A largely helical surface that mixes aromatic rings with charged side chains poses a double problem: a binder has to cover the greasy groups without stranding the charges away from water. The surface here belonged to a bacterial TipAS antibiotic-recognition domain-containing protein, and the binder was a nanobody. Nothing was measured; every structure and outcome was computed.

Target sequence: MNRNIEPFDDKAYEEEAHRRWGDTPAWKESRRRTASYGPKDWEAIKKEADGIVRAMADLQATGADPTSPPAMDLADQYRRHIDRWFYPCSREIHAQLGTMYVEDPRFAATYEKYRPGLAVFVRDAIHANARRG

Starting nanobody: EVQLVESGGGVVQPGGSLRLSCAASGSISSFYIMAWYRQAPGKQRELVALIDKNGGTRSADSVKGRFTISRVNAKDTVYLQMNSLRPEDTALYYCYMMGYPLGPWLDYWGQGTLVTVSS

Structure prediction before any mutation:
């Protein structure tokens, strides 16, 4: 059990995230960048993220291995998406996010809406991408 | 888990008005996007209107001037005021909210509320 990443409950999620991440450079940079974003930026951000995750689901549907080069390339697109919009996102930071996507049911549920098992597929692709660099 | 419950849908004649409400089970003040989407039979779900954390808004071209999104953080509620309704506005309307701890992606959808504009 990862005792440093406590299970989120629905009503405490934002407070827990701020407590755990609020002093990190990534959190501060993300808050700084997003303070200037308007509705058009958020629409573009969501569309780009959706496209990447849909491509992951399509790849999973073919039976592809999440550690294959195509899966890792999509994971790197996802890393660069975060890097572009939110904060400098190393492969190491992205790997931590990948773990969270599976361990937090709310993030997992987001991916499962695209396709059953996608959260684990995405986590595995992210972790594989981090190890190849 | 935050739950989103839409209300205010119904049957209305062309030219009429409706006000949709989306009540959240938790605080909406931390969400970066609050939005309404719609899905007509046989079509893809599409963005109707969006309001961000700072109160900035954007609407789809098809509804500009007719639909207004708003929010009341103290009530944890987002609204869609729909005026001058047309038959092509007939759709299932979904409330959407996106939270953000270290990247863009924690989102919630409501179950939808049906709007029917009779021809």
């Amino acid at each position: 059990m990862n005792r440093n990443i406590e299970p989120f409950d629905d009503k405490a999620y934002e407070e827990e995230a701020h407590r755990r991440w609020g002093d990190t450079p990534a959190w501060k940079e993300s808050r700084r960048r997003t303070a200037s974003y308007g509705p058009k930026d958020w629409e573009a951000i969501k569309k780009e993220a959706d496209g990447i995750v849909r491509a992951m689901a399509d790849l999973q549907a073919t039976g592809a291995d999440p550690t294959s080069p195509p899966a890792m390339d999509l994971a790197d697109q996802y890393r660069r998406h975060i890097d572009r919009w939110f904060y400098p996102c190393s492969r190491e930071i992205h790997a931590q996010l990948g773990t969270m996507y599976v361990e937090d049911p709310r993030f997992a549920a987001t991916y499962e809406k695209y396709r059953p098992g996608l959260a684990v597929f995405v986590r595995d692709a992210i972790h594989a991408n981090a190890r190849r660099g | 888990e935050v739950q989103l419950v839409e209300s205010g849908g119904g049957v209305v004649q062309p030219g009429g008005s409706l006000r949709l409400s989306c009540a959240a089970s938790g605080s909406i003040s931390s969400f970066y996007i609050m939005a309404w989407y719609r899905q007509a039979p046989g079509k893809q779900r599409e963005l109707v209107a969006l309001i961000d954390k700072n109160g900035g808004t954007r609407s789809a071209d098809s509804v500009k001037g007719r639909f207004t999104i708003s929010r009341v953080n103290a009530k944890d509620t987002v609204y869609l005021q729909m005026n001058s309704l047309r038959p092509e506005d007939t759709a299932l309307y979904y409330c959407y909210m996106m939270g953000y701890p270290l990247g863009p992606w924690l989102d919630y959808w409501g179950q939808g509320t049906l709007v029917t504009v009779s021809s």

Numbering ran sequentially along each chain, not by an antibody scheme. Every swap was made in the nanobody.

The first mutant combined Leu102→Pro, Gly103→Trp and Trp105→Gly in CDR3. The old residues had no assignable contacts, since the starting nanobody could not be placed reliably on the target. Next to the start, the mutant was predicted to bind far better, and it became the best design so far. Pro102 lay against target Trp21, Trp103 met target Trp42 and Phe86, and Gly105 grazed target Phe107. Moving the tryptophan along the loop may have brought it within reach of aromatic partners, though the three swaps were not separated.

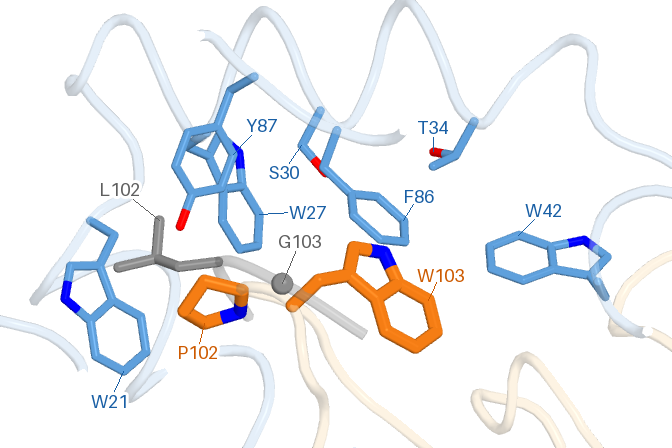
Leu102→Pro and Gly103→Trp, with old side chains in gray, new ones in orange, and target residues including Trp21, Trp42 and Phe86 in blue. Only one of the repeated predictions is pictured each time, with dashes for its possible hydrogen bonds; the text goes by what most predictions agree on, which may be fewer bonds.

Leu106→Tyr replaced a CDR3 leucine that rested on target Tyr13, Arg106 and Phe107. The swap yielded a looser predicted binder and was dropped. Tyrosine touched the same residues, so the contacts did not explain the loss; perhaps a rigid ring fitted there less comfortably than leucine.

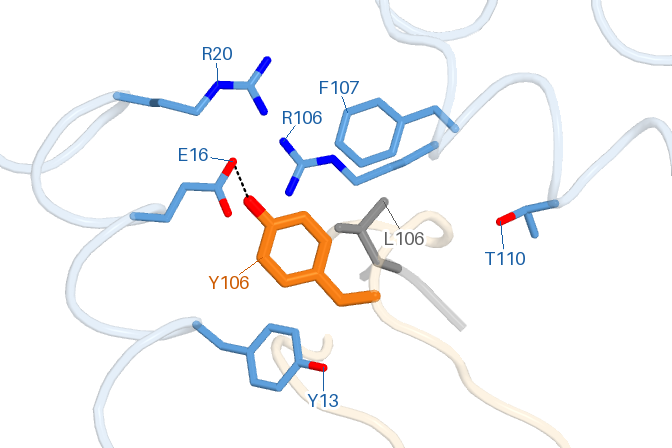
Leu106→Tyr beside target Tyr13, Arg106 and Phe107.

Asp52→Ile in CDR2 came with Asp107→Tyr in CDR3. Asp52 had touched target Pro39 and Trp42, and Asp107 had hydrogen-bonded to target Thr110. The prediction for the pair: a worse binder, not carried forward. Ile52 added target Gly38 to its neighbours, while Tyr107 lay against target Thr110 and Tyr114 and made backbone-mediated hydrogen bonds with target Thr110 and Lys113. Elsewhere, binder Leu50 left target Trp42 and binder Tyr100 left target Glu14. Those losses, or the removal of two negative charges, may have outweighed the added packing.

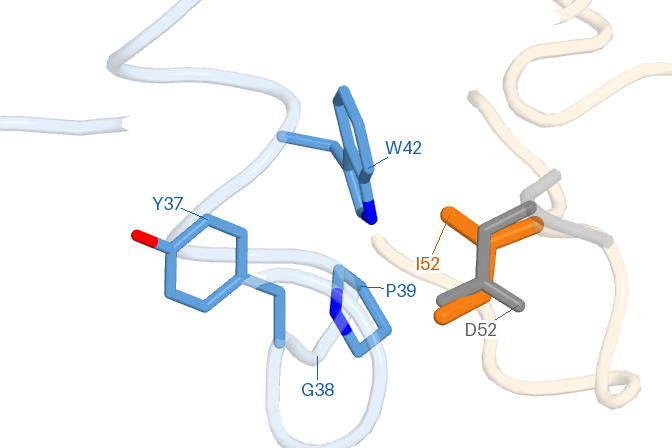
Asp52→Ile with target Gly38, Pro39 and Trp42.

In CDR1, Gly26→Phe altered a residue with no stable target contact, and Tyr32→Phe altered a ring lying against target Trp42. Compared with the best design so far, this mutant bound worse in the model and was set aside. Phe32 still met target Trp42 and Phe26 brushed target Asp10, but the nanobody shifted and its Tyr100 lost target Glu14. Either the missing hydroxyl or the loss of a flexible glycine could have been responsible.

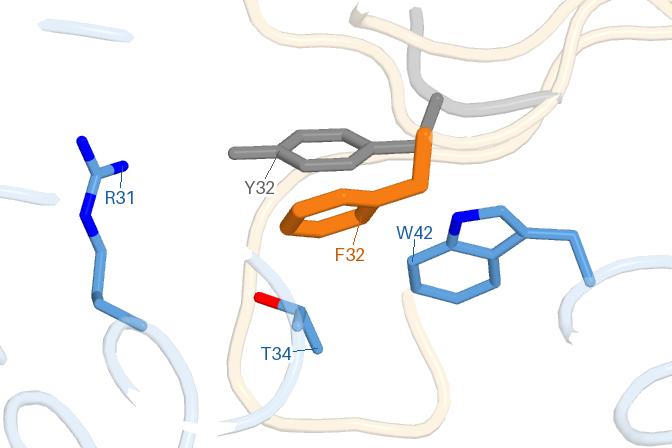
Tyr32→Phe near target Arg31, Thr34 and Trp42.

Pro101→Gly removed a CDR3 ring that only skimmed target Ala17 and Trp27. This swap yielded a tighter predicted binder and was kept. Gly101 itself made just glancing contact with target Trp21 and Trp27. However, binder Trp103 gained a backbone hydrogen bond to target Tyr101 and binder Ser27 reached target Asp10, while binder Asp52 and Tyr100 lost target Trp42 and Trp27, respectively. Glycine allows backbone angles that proline forbids, so the benefit probably came from letting the loop resettle.

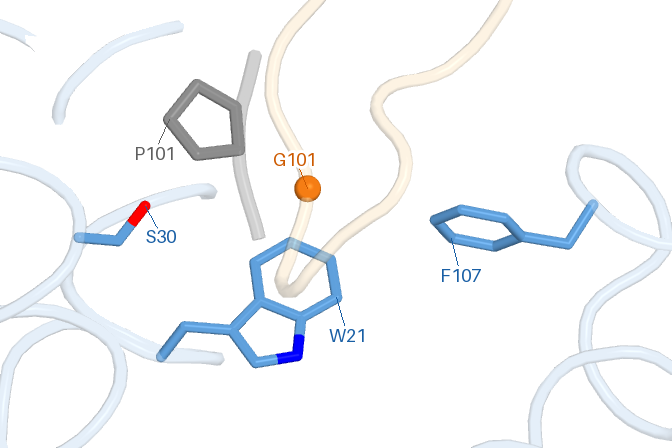
Pro101→Gly with target Trp21, Ser30 and Phe107.

Leu106→Trp and Asp107→Gln changed adjacent CDR3 residues, the leucine touching target Arg106 and Phe107 and the aspartate target Thr110. The computed result: a far worse binder, which was discarded. No reliable pose remained from which to read contacts. As with tyrosine earlier, an aromatic ring may have been too bulky at position 106, although the lost charge next door could also have mattered.

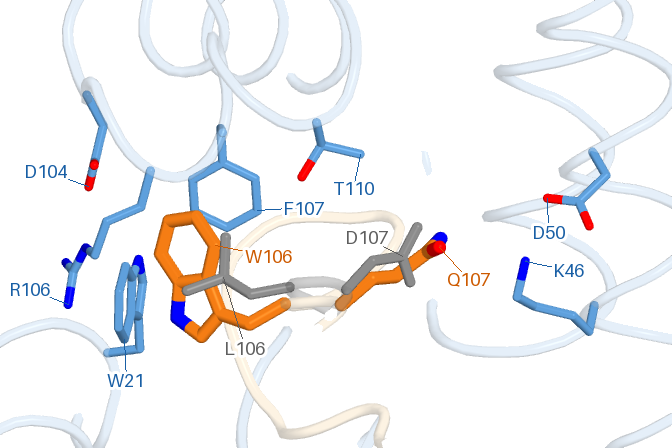
Leu106→Trp and Asp107→Gln, laid onto the earlier design's pose, with target Lys46, Arg106, Phe107 and Thr110.

Tyr96→Trp enlarged a ring at the base of CDR3 that leaned on target Lys46. Next to the best design so far, the mutant was predicted to bind far worse, and tyrosine stayed. The complex could no longer be modelled with confidence. The larger indole may not have fitted, or may have disturbed the footing of the loop.

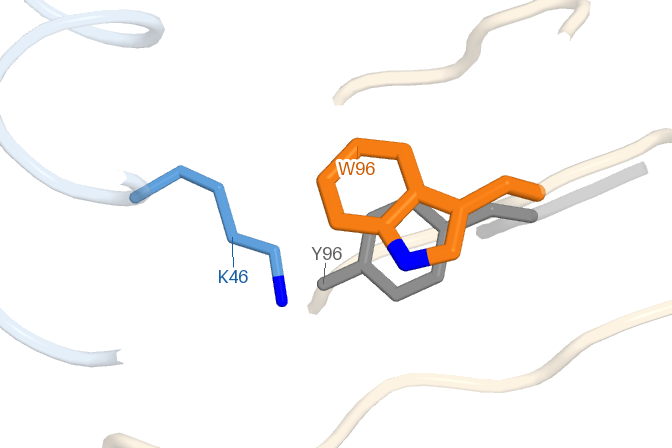
Tyr96→Trp and target Lys46.

Ser29→Arg in CDR1 was combined with Tyr96→Phe and Pro102→Arg in CDR3. Ser29 had grazed target Asp10, Tyr96 had touched target Lys46, and Pro102 had nestled among target Trp21, Leu97, Met100 and Phe107. Together the swaps gave a looser binder in the prediction and were not kept. Arg29 found no steady partner, Phe96 stayed on target Lys46, and Arg102 retained only target Trp21 and Leu97. Binder Tyr100 gained a hydrogen bond to the backbone of target Tyr13, and binder Asp107 a salt bridge to target Lys46. Placing a charge in the proline's hydrophobic surroundings plausibly cost more than these repaid, but that swap was not tested alone.

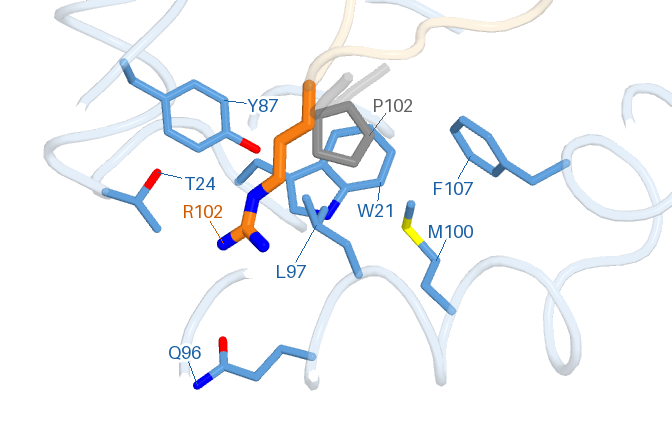
Pro102→Arg among target Trp21, Leu97, Met100 and Phe107.

Gly56→Val and Thr57→Glu in CDR2 accompanied Tyr96→Arg. The two CDR2 residues had lightly touched target Pro39, and the tyrosine had lain along target Lys46. The predicted outcome: a far worse binder, left behind. It had no trustworthy placement on the target. Arginine beside a lysine could have been repulsive, though the CDR2 swaps may have shared the blame.

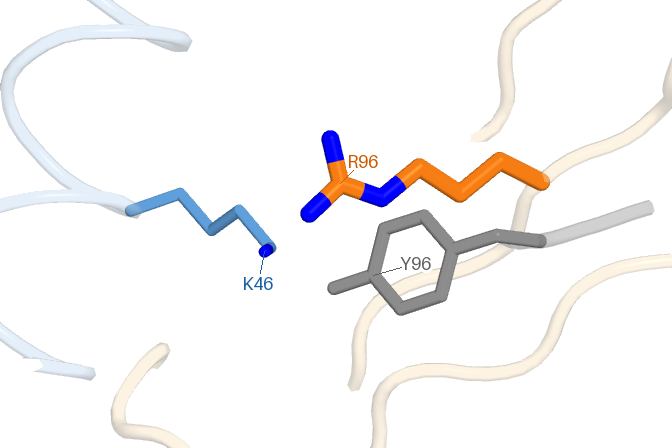
Tyr96→Arg and target Lys46.

Ser27→Arg in CDR1 was paired with Asp52→Gly in CDR2. Ser27 had touched and hydrogen-bonded to target Asp10, while Asp52 had rested on target Pro39. Against the best design so far, the mutant was computed to bind far worse and was rejected. No dependable pose emerged, leaving the cause open. Arginine might have paired with the target aspartate, but it may also have been too long to replace serine's short-range hydrogen bond, and glycine left position 52 without a side chain.

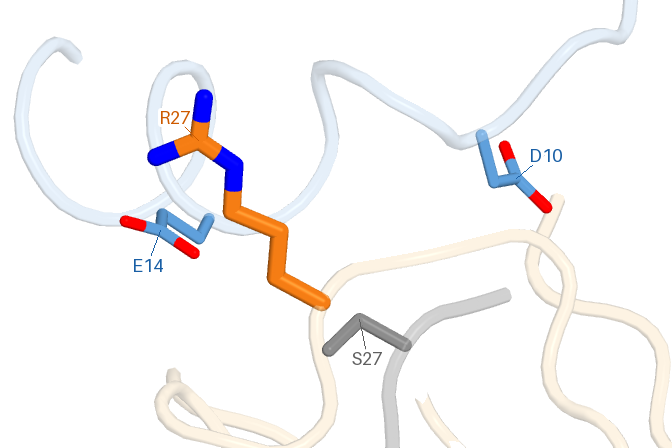
Ser27→Arg with target Asp10 and Glu14.

Gly99→Ser and Asp107→Glu both fell in CDR3, where the glycine had lacked a steady contact and the aspartate had touched target Thr110. Applied to this binder, they yielded tighter predicted binding and were carried forward. Ser99 met target Tyr13, and Glu107 formed a salt bridge with target Lys46 while touching and hydrogen-bonding to target Thr110. Binder Tyr100 regained target Trp27, and the backbone of binder Pro102 hydrogen-bonded to target Tyr87. Glutamate's extra methylene may have helped it serve both partners at once, although serine could have contributed too.

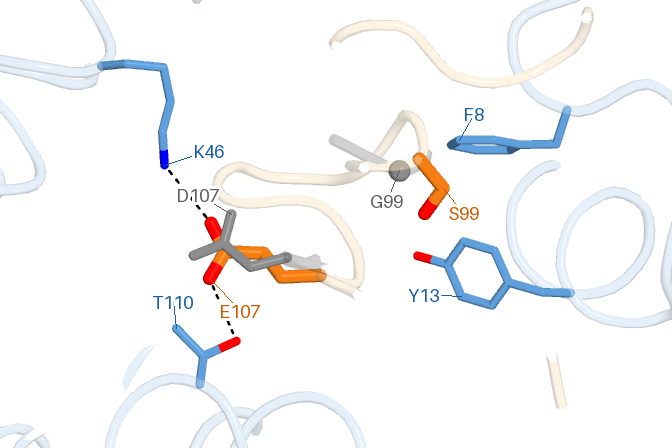
Asp107→Glu and Gly99→Ser with target Tyr13, Lys46 and Thr110.

Ile33→Val shortened a CDR1 side chain that touched target Trp42 and Lys46, and Gly56→Met added one in CDR2 at the fringe of target Pro39. The modelled result: a far worse binder, not retained. Met56 settled against target Pro39 and binder Ser30 reached target Glu14, but Val33 held only target Trp42. Binder Pro102 lost its hydrogen bond to target Tyr87 and its contact with target Phe107, and binder Glu107 lost its packing against target Thr110. Changes in the other loops had apparently loosened CDR3.

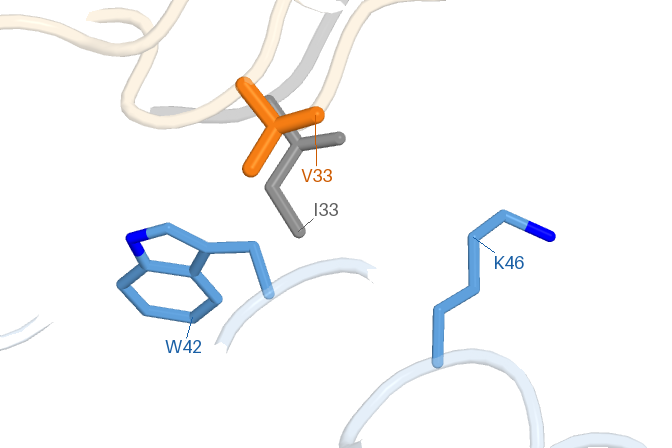
Ile33→Val beside target Trp42 and Lys46.

Ser99→Ala and Trp103→Gly trimmed two CDR3 residues, the serine lying against target Tyr13 and the tryptophan against target Trp42 and Phe86. Relative to the best design so far, the mutant was expected to bind worse, so neither swap stayed. Ala99 kept target Tyr13, whereas Gly103 scarcely reached target Phe86 and Tyr87. Binder Tyr100 gained a backbone hydrogen bond to target Tyr13, and binder Pro104 met target Phe86. Losing the broad indole surface seemed the likelier cause.

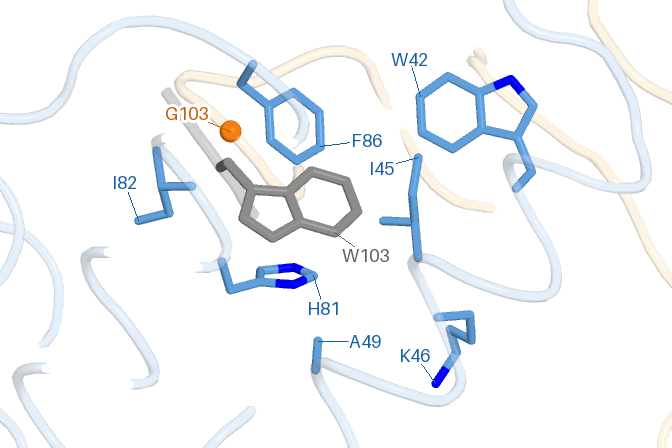
Trp103→Gly with target residues including Trp42, Ile82 and Phe86.

Ser29→Pro in CDR1 came with Arg58→Asp in CDR2. Ser29 had no steady partner, while Arg58 lay against target Pro39, Lys40 and Glu43, forming a salt bridge with the glutamate. The pair yielded a tighter computed binder, which became the best design so far. Asp58 touched target Lys40 and Glu43 and now bridged to the lysine, at the price of sitting near the glutamate's like charge.

The nanobody also shifted. Its Phe31 gained target Trp27 and Arg31, and its Lys64 approached the like-charged target Lys40, while its Tyr32, Ser99 and Tyr100 lost target Trp42, Tyr13 and Trp27, respectively. With both charges on offer, the reversal may have favored a new seating, or proline may have stiffened CDR1; the mixed contact changes did not decide between them.

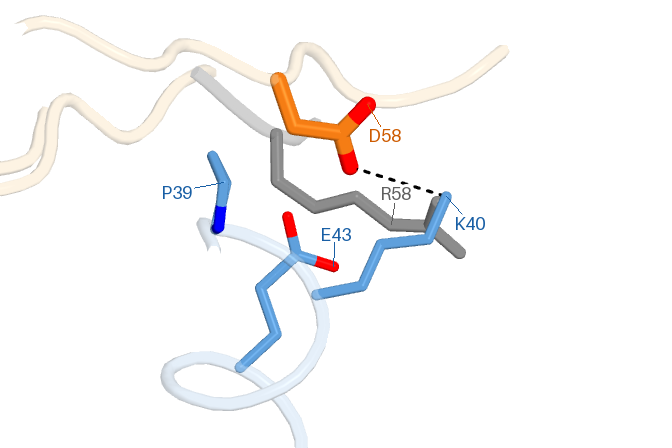
Arg58→Asp with target Pro39, Lys40 and Glu43.

Pro104→Tyr replaced a CDR3 proline that rested on target Phe86. The prediction: a far worse binder, so proline remained. Tyr104 touched target Ile45, His81 and Phe86 and hydrogen-bonded to the histidine, while framework Trp109 of the binder lost target Lys113. The richer local contacts did not explain so large a drop. Proline's restraint on the loop may have mattered more than anything tyrosine added.

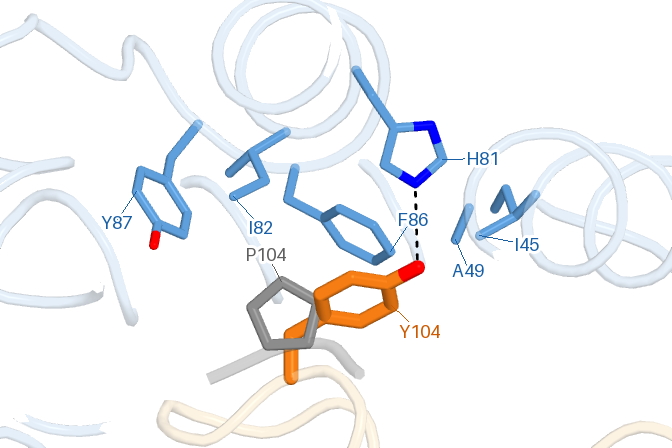
Pro104→Tyr among target Ile45, His81 and Phe86.

Phe31→Trp in CDR1 was paired with Thr57→Phe in CDR2. Phe31 had lain against target Trp27 and Arg31, and Thr57 had brushed target Pro39. Next to the best design so far, the mutant was predicted to bind far worse and was dropped. Trp31 added target Ser30, Phe57 still only brushed target Pro39, and binder Tyr100 reached target Phe86. Meanwhile binder Asp52 lost its packing against target Pro39, as did binder Asp58 against target Lys40 and Glu43. Extra bulk at either position may have levered CDR2 away.

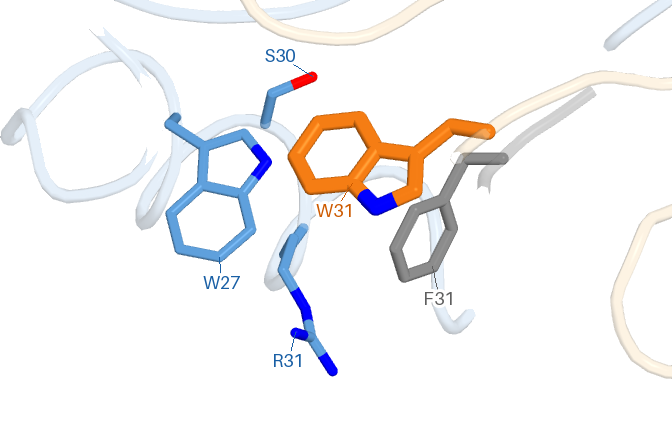
Phe31→Trp beside target Trp27, Ser30 and Arg31.

The best design overall carried Ser29→Pro, Arg58→Asp, Gly99→Ser, Pro101→Gly, Leu102→Pro, Gly103→Trp, Trp105→Gly and Asp107→Glu. It was predicted to bind far better than the start, with a confidently modelled interface.

Final nanobody: EVQLVESGGGVVQPGGSLRLSCAASGSIPSFYIMAWYRQAPGKQRELVALIDKNGGTDSADSVKGRFTISRVNAKDTVYLQMNSLRPEDTALYYCYMMSYGPWPGLEYWGQGTLVTVSS

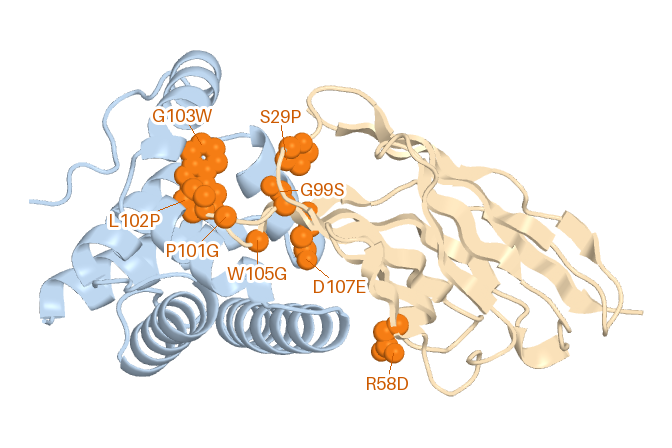
The whole final complex, with the target in pale blue, the binder in pale orange, and side chains that differ from the start as orange spheres.

The predictions favored a CDR3 that presented compact hydrophobic residues and a tryptophan to the target's aromatic surface, with a flexible glycine at 101. In the final pose, binder Pro102 met target Trp21 and Trp27, binder Pro104 met target Phe86, and binder Leu106 met target Arg106 and Phe107. Binder Trp103 had left its earlier partners for target Ala17, Trp21, Met100 and Phe107, while binder Ile33, Leu50, Met98 and Tyr100 covered target Trp42. Around this core, the favored design paired acids with target lysines, Asp58 with Lys40 and Glu107 with Lys46, though each arrived alongside another swap. It also kept binder Tyr96 on target Lys46 and binder Phe31 on target Trp27 and Arg31.

The clearest things to avoid, from single swaps, were tryptophan at binder position 96 and tyrosine at 104 or 106. Combined swaps argued less directly against arginine at 102, stripping the ring from 103, shortening 33, removing the acids at 52 or 107, and adding bulk at 31, 56 or 57. Larger side chains often gained contacts while others slipped away, and the predictions favored preserving the fit across all three loops.